Editing a nanobody against a Streptomyces recombinase

The target is a resolvase/invertase-type recombinase catalytic domain-containing protein from Streptomyces.

Target sequence: MTNQELPLIYGYMRVPRSHTDEELLALERGLQRFAASEGYQYATTFQEFVPGCTGAFGALVAELTRVGGRHVVVPTIDHLALHPLLQVHMLAKLELDAGAEVFEVVES

Starting nanobody sequence: QVQLVESGGALVQPGGSLRLSCAASGFTVSTASMRWYRQAPGKEREWVAGINRVRGYISYEDSVKGRFTISRDDARNTVYLQMNSLKPEDTAVYYCAARIPREGAIFLKKKYWGQGTQVTVSS

Predicted complex (target, then binder):
């Protein structure tokens, strides 16, 4: 037996245009710390590098659907989208369509 | 006002059983993500079990799988943790926590904690 089997959690984050490597790592470490504190095994981070694109988000939805993933964490809801109606749409794709509950590291 | 009140903690012998209750007020447990945590002396609080708001998925920390069962009674607005085959390592203060929608936003969640209930497993 390898170890305890904690429920998996997947990360999603946008990488700002003016990112530094340190800023990227800090955001990802925040997701990982959230996972540890909440009793999840951190699976991987889906990172969106191109402004306005949702390719990594689509890959996240596909992966959750493929494995029956139940948990996603984002740094804040703004990482899904800046516009409130689009935020609701993307949350619905994760929670209603894929069945994965979405968490924020920083509760707004 | 949101409130979570745990009860049922006691001193039991190894191999014994307890049922913890978490009575909720100020929100409906079926609309929330409900979790049990525990904190042993000198250790960090750790997650034990949960019922997700989304699709009601239940999950357990590996060391309690098969021994603990989380459940929800919507009529009593209460979440339970049935603990069987208790071990000295299960000794801890057990906390109930809830993540609930904020101000009509079904996707934004605020976290609330109960006061805790002491479980001691000792011969």
């Amino acid at each position: 037996m390898t170890n305890q089997e904690l429920p998996l959690i997947y990360g999603y984050m946008r990488v700002p245009r003016s990112h530094t490597d340190e800023e990227l790592l800090a955001l990802e470490r925040g997701l990982q710390r959230f996972a540890a504190s909440e009793g999840y095994q951190y699976a991987t981070t889906f990172q969106e590098f191109v402004p306005g694109c949702t390719g990594a988000f689509g890959a996240l939805v596909a992966e959750l659907t493929r494995v029956g993933g139940r948990h996603v964490v984002v740094p804040t809801i703004d990482h899904l989208a800046l516009h409130p109606l689009l935020q609701v749409h993307m949350l619905a794709k994760l929670e209603l369509d894929a069945g994965a509950e979405v968490f924020e590291v920083v509760e707004s | 006002q949101v409130q979570l009140v745990e009860s049922g903690g006691a001193l039991v012998q190894p191999g014994g059983s307890l049922r913890l209750s978490c009575a909720a007020s100020g929100f409906t447990v079926s609309t929330a993500s409900m979790r049990w945590y525990r904190q042993a002396p000198g250790k960090e609080r750790e997650w034990v079990a949960g019922i997700n708001r989304v699709r009601g998925y239940i999950s357990y920390e590996d060391s309690v799988k098969g021994r603990f069962t989380i459940s929800r009674d919507d009529a009593r607005n209460t979440v339970y943790l049935q603990m069987n085959s208790l071990k000295p390592e299960d000794t801890a203060v057990y906390y109930c926590a809830a993540r609930i929608p904020r101000e009509g936003a079904i996707f934004l969640k605020k976290k609330y904690w109960g006061q805790g209930t002491q479980v001691t497993v000792s011969s």

All structures here are computed, so every effect on binding is a prediction rather than a measurement.

1. What does N52→D + R102→K do to the starting nanobody? Predicted binding is essentially unchanged, so the start remains the parent. Although the binder shifts, D52 in CDR2 keeps the hydrogen bond to target H71, and K102 in CDR3 keeps the one to the backbone of target S108. Contacts gained and lost elsewhere may offset each other.

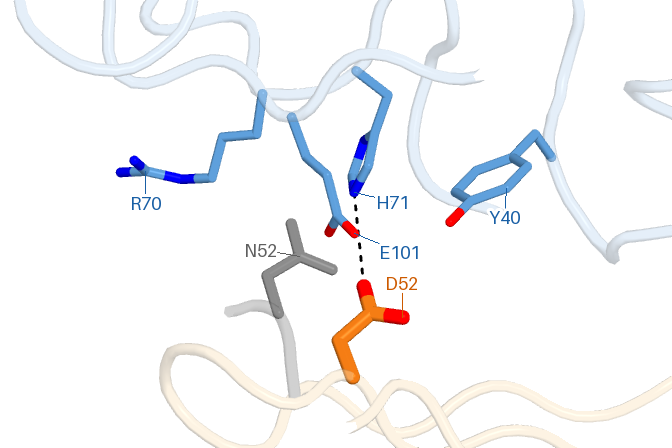
Binder edit N52→D near target Y40, R70, H71 and E101, with the old side chain gray, the new one orange and target residues blue. In every panel, a dashed line is a polar contact in that particular model; the text follows the consensus of the predictions, so the two can differ.

2. How does Y57→V + R99→S fare? The modelled interaction gets much weaker. In the parent, Y57 in CDR2 rests against target R70, while R99 in CDR3 lies against target F34 and F103 and forms a salt bridge with E38. The mutant cannot be placed reliably, and either shortened side chain could be responsible.

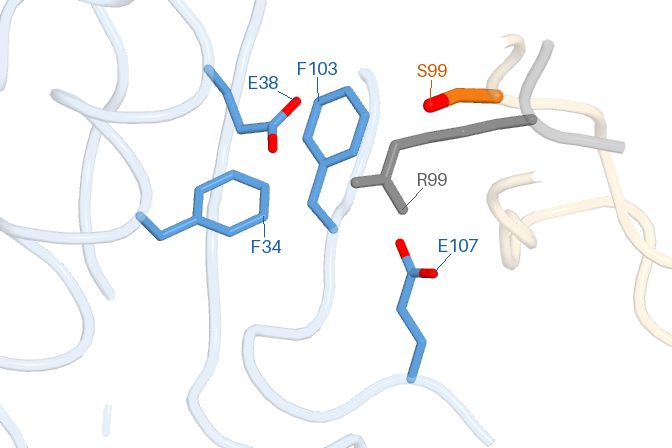
Binder edit R99→S beside target F34, E38, F103 and E107.

3. What about R99→N alone? It is predicted to be strongly deleterious, and no dependable pose emerges. Asparagine is short and neutral, so it probably cannot span the target's aromatic rings and acidic E38 as arginine does.

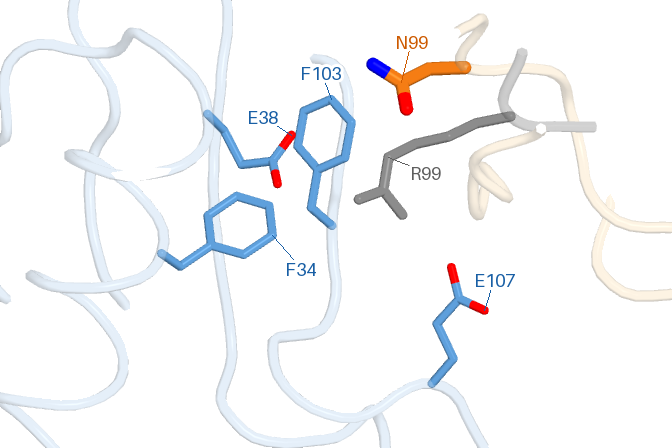
Binder edit R99→N with target F34, E38, F103 and E107.

4. What follows from R35→D + V54→A? Predicted binding is reduced. The parent's R35 in CDR1 hydrogen-bonds to target Y40, and its V54 in CDR2 nestles against target E95, G99, A100 and E101. With the mutant's placement uncertain, the charge reversal cannot be separated from the loss of bulk.

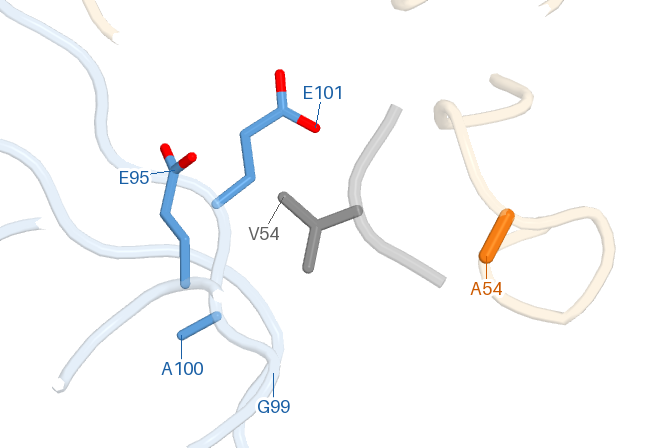
Binder edit V54→A, laid onto the parent's pose, near target E95, G99, A100 and E101.

5. Where does R99→K + K111→A lead? To a much weaker modelled interaction, without a trustworthy pose. Both original CDR3 residues form salt bridges with target E38. Alanine removes a charge, while lysine keeps one but lacks arginine's flat end, which suits aromatic neighbours. Either change may matter.

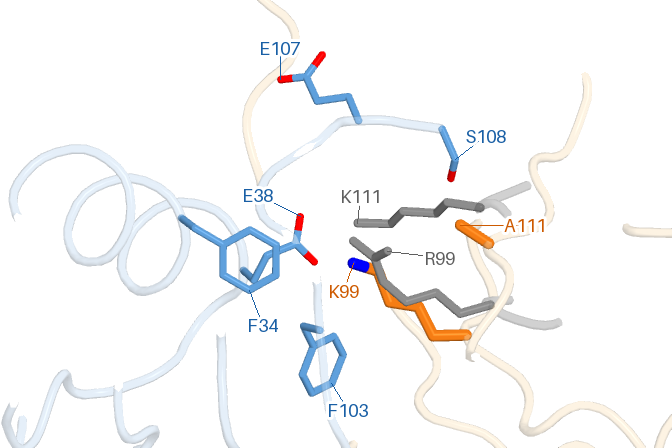
Binder edits R99→K + K111→A among target F34, E38, F103, E107 and S108.

6. What happens with R35→T by itself? The edit is predicted to be deleterious. There is no reliable structure to inspect, but threonine is probably too short to reproduce arginine's hydrogen bond to target Y40. Losing binder R35 could therefore also account for mutant 4.

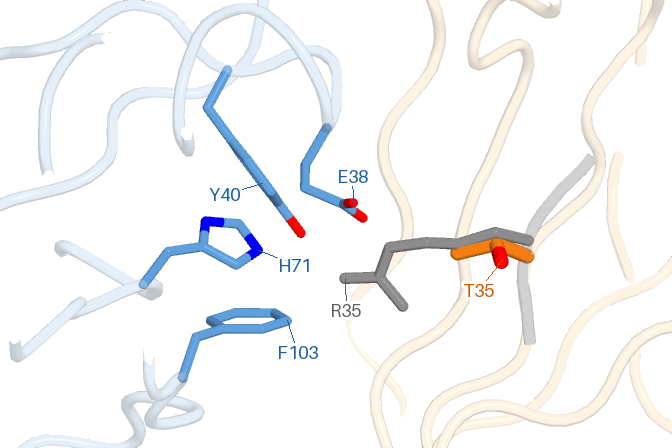
Binder edit R35→T near target E38, Y40, H71 and F103.

7. How does N52→E + K111→H compare with the parent? Predicted binding is improved, and this mutant becomes the parent. H111 replaces lysine's salt bridge to target E38 with a hydrogen bond, and also bonds to target E107 through both side chain and backbone. E52 gives up the hydrogen bond to target H71 and only grazes that area. The whole binder shifts, and its R35 gains a bond to the backbone of target E38. Neither edit can be credited alone.

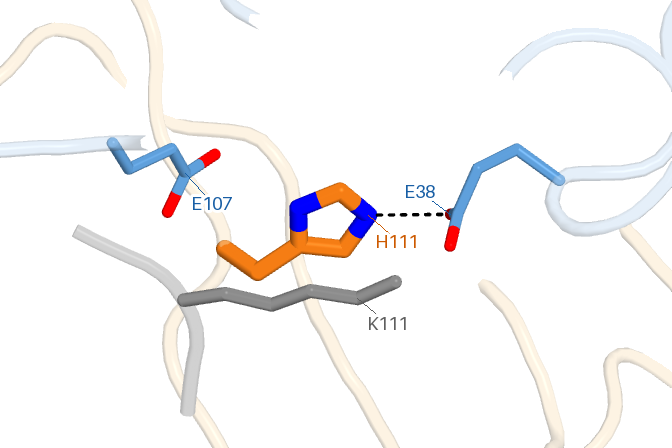
Binder edit K111→H with target E38 and E107.

8. What does K109→Y do in CDR3? The modelled interaction gets stronger, and the edit is carried forward. In the shifted parent, lysine pairs with target E101. Tyrosine instead lies along target E95, E101 and F103 and hydrogen-bonds to E95, while its backbone bonds to that of target V102. Binder R53 takes over the salt bridge to E101, so the added packing may come at little electrostatic cost.

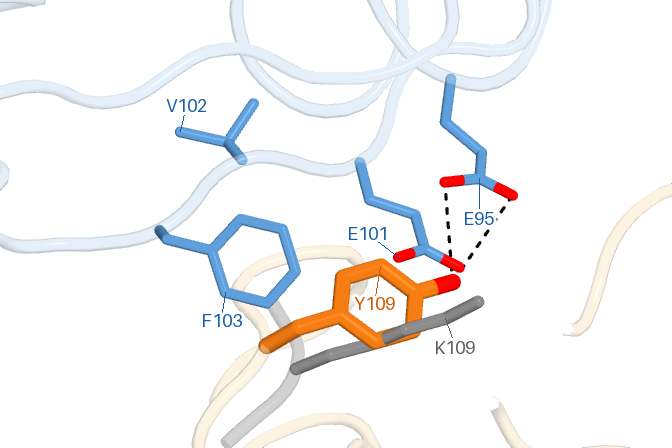
Binder edit K109→Y beside target E95, E101, V102 and F103.

9. What is the effect of I106→V + L108→G? Predicted binding is sharply reduced. In the parent's CDR3, I106 touches target V88, and L108 fits against target I77, L91, V102 and E104. The mutant has no convincing pose. Trimming both side chains plausibly uncovers this largely hydrophobic patch, and glycine may also loosen the loop.

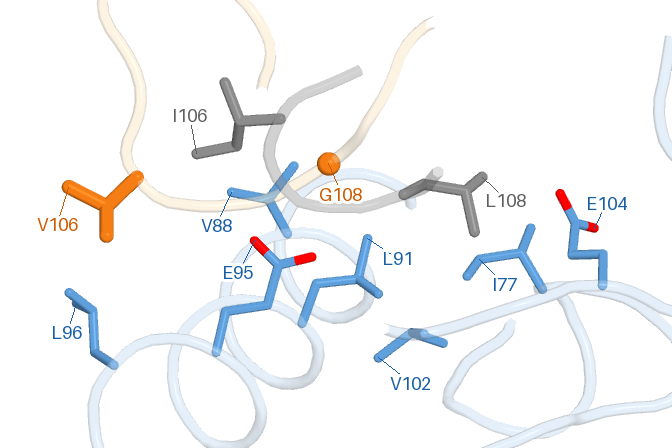
Binder edits I106→V + L108→G near target I77, V88, L91, V102 and E104.

10. How does this parent respond to R99→H? Its modelled interaction gets far weaker. Arginine here forms a salt bridge with target E38, hydrogen-bonds to Y40 and touches F103. Histidine still meets F103 but bonds to target E101 instead, which apparently does not repay the lost links in this setting. Binder E52 also ends up near the like charge of E101.

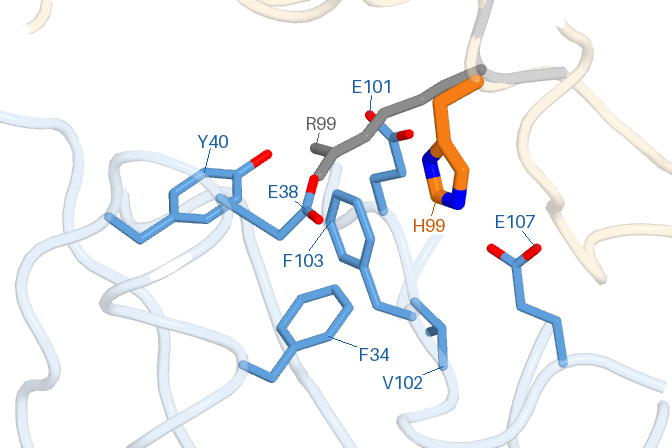
Binder edit R99→H among target residues including E38, Y40, E101 and F103.

11. What comes of L108→W + Y109→M? The pair is predicted to be highly deleterious. Tryptophan still reaches target I77 and L91 and adds a hydrogen bond to E104, but loses leucine's contact with V102. Methionine drops tyrosine's contacts with target E95. Binder R53 also loses its salt bridge to E95, and binder F107 leaves target L96, so the cost may be spread across the site.

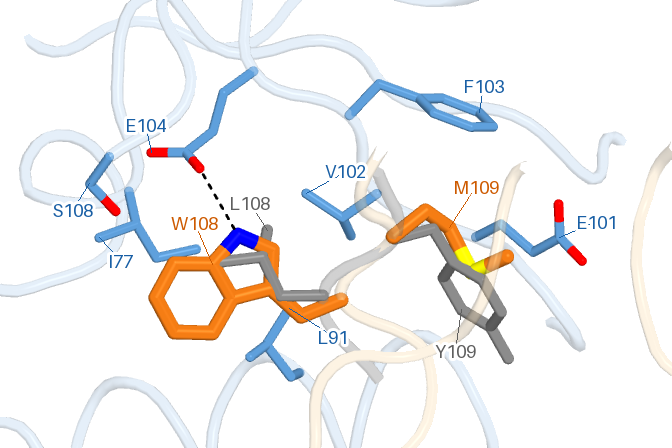
Binder edits L108→W + Y109→M near target I77, L91 and E101 to E104.

12. What does R55→N change in CDR2? It is predicted to be neutral, and the parent stays. Arginine sits close to target R70, positive beside positive, whereas asparagine merely brushes it. Removing that repulsion seems insufficient by itself.

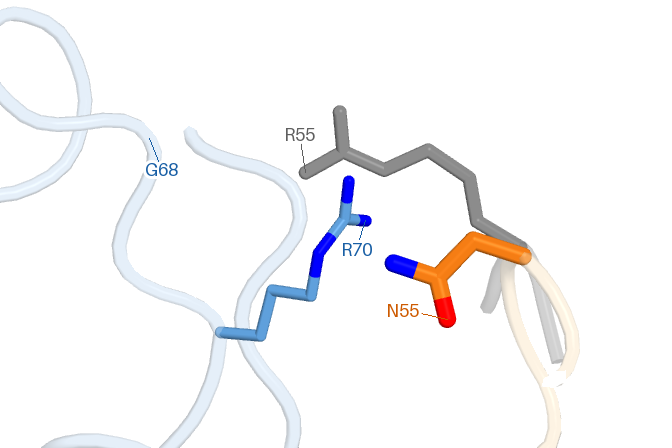
Binder edit R55→N beside target G68 and R70.

13. And S59→Q, in the same loop? Predicted binding is greatly reduced. Serine has no persistent target contact in the parent, and the mutant cannot be positioned with confidence, so the contacts do not explain this result.

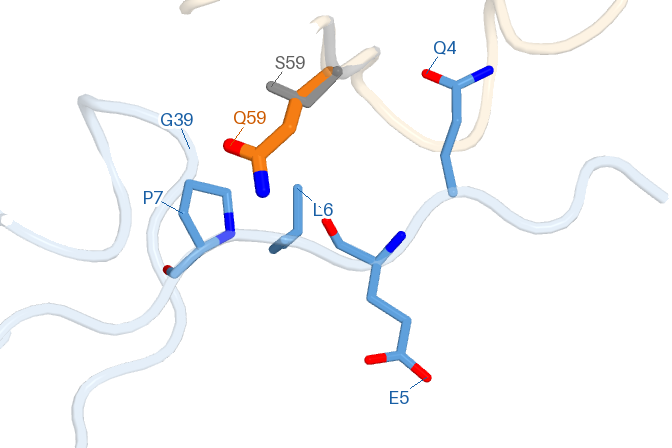
Binder edit S59→Q, laid onto the parent's pose, near target Q4 to P7 and G39.

14. How does R55→D turn out? The modelled interaction gets stronger, making this the new parent. Aspartate forms a salt bridge with target R70, turning repulsion into attraction. Binder Y57 also gains contact with target P7 and a bond to the backbone of E5. That bond appears with asparagine too, so the opposite charge is the likelier explanation.

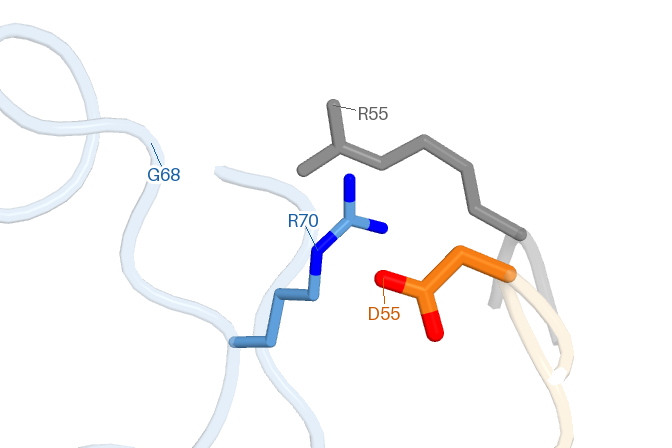
Binder edit R55→D beside target G68 and R70.

15. What happens when R99→H + Y109→K are made together? The combination is predicted to be beneficial, and both edits are carried forward. H99 again exchanges target E38 and Y40 for a hydrogen bond to E101, staying against F103. K109 trades tyrosine's broader packing for salt bridges with target E95 and E101, and binder R35 picks up target Y40. Compared with mutant 10, lysine may restore positive charge that this acidic surface needs once R99 is gone, though binder D55 is now present too.

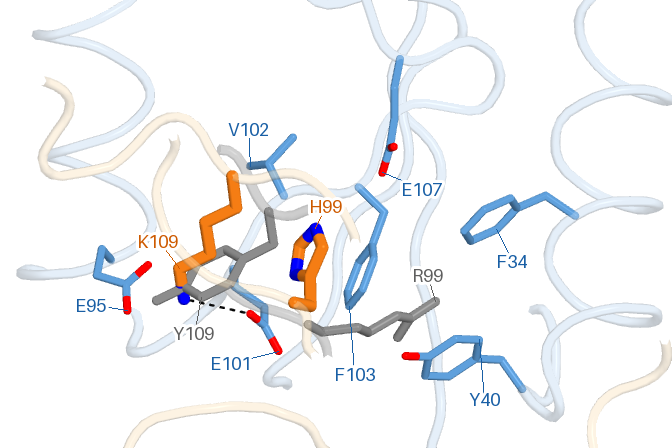
Binder edits R99→H + Y109→K among target residues including Y40, E95, E101 and F103.

16. What does K109→Y do in this parent? Predicted binding is reduced, so lysine stays. Tyrosine touches and hydrogen-bonds to target E95, but the salt bridges vanish and the wider packing seen in mutant 8 does not return. The preference at binder position 109 thus appears to depend on position 99: tyrosine with arginine, lysine with histidine.

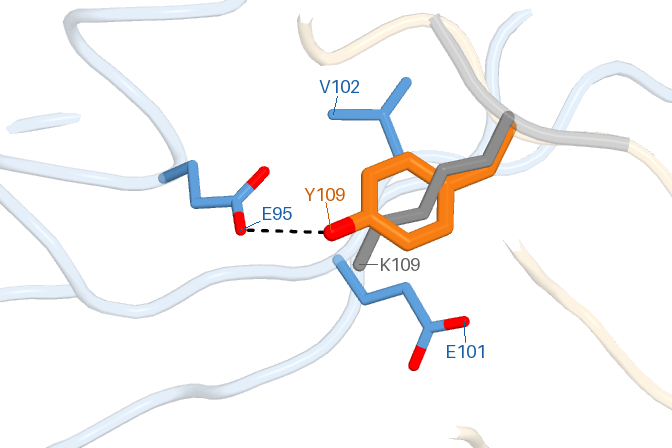
Binder edit K109→Y with target E95, E101 and V102.

17. What results from L108→Y? The modelled interaction becomes much weaker. Leucine sits against target I77 and L91, whereas tyrosine makes no lasting contact, and binder R102 loses its links to target E104 and the S108 backbone. A larger ring with a polar tip probably fits this patch poorly.

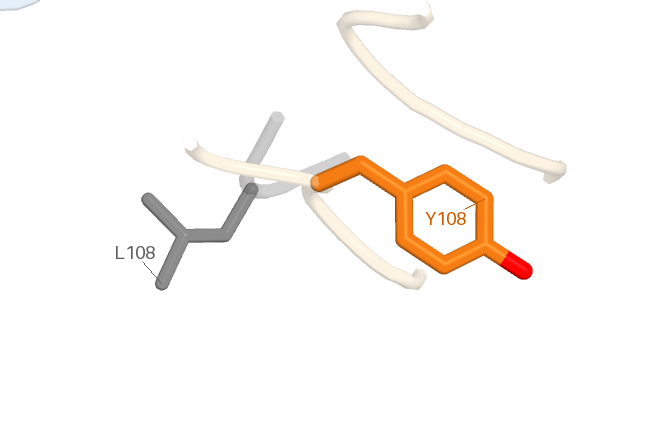
Binder edit L108→Y, with the parent laid onto the mutant's pose and no target residue near enough to draw.

The best design overall is mutant 15, whose predicted binding is greatly improved over the start and whose interface is modelled with confidence. It carries N52→E + R55→D + R99→H + K111→H.

Final sequence: QVQLVESGGALVQPGGSLRLSCAASGFTVSTASMRWYRQAPGKEREWVAGIERVDGYISYEDSVKGRFTISRDDARNTVYLQMNSLKPEDTAVYYCAAHIPREGAIFLKKHYWGQGTQVTVSS

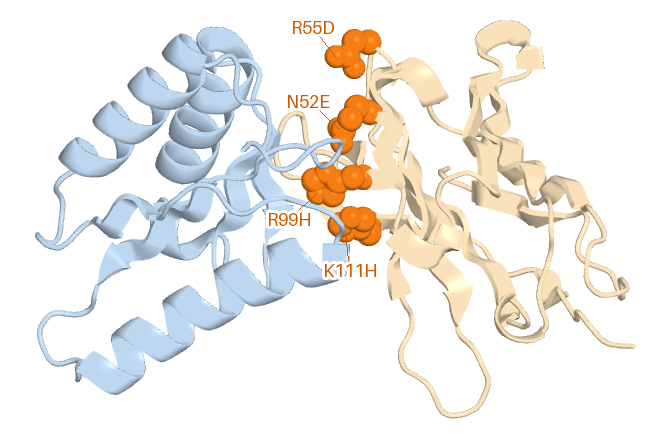
The final complex, with the target pale blue, the binder pale orange and side chains that differ from the start as orange spheres.

What does this target want from a binder? The predictions favor positive charges and hydrogen-bonding groups facing its glutamates. Binder R53 and K109 meet target E95 and E101, binder R102 pairs with target E104, and binder H111 bonds to target E107. Binder R35 supplies a long reach to target E38 and Y40, supported at E38 by framework Y37 and W47. Binder positions 99 and 109 are best chosen together, with H99 and K109 in the leading design and R99 with Y109 as an alternative.

The target's hydrophobic patch favors nonpolar partners: binder F107 against target L91, A92 and L96, and a leucine at binder 108 against target I77 and L91. At binder 55, near target R70, an acid is favored, although its salt bridge is not among the final model's contacts.

The predictions argue against short side chains at binder 35, glutamine at 59, asparagine at 99, tyrosine at 108, and H99 paired with Y109. Glycine and tryptophan at 108 also look unfavorable, though each appears only alongside another edit.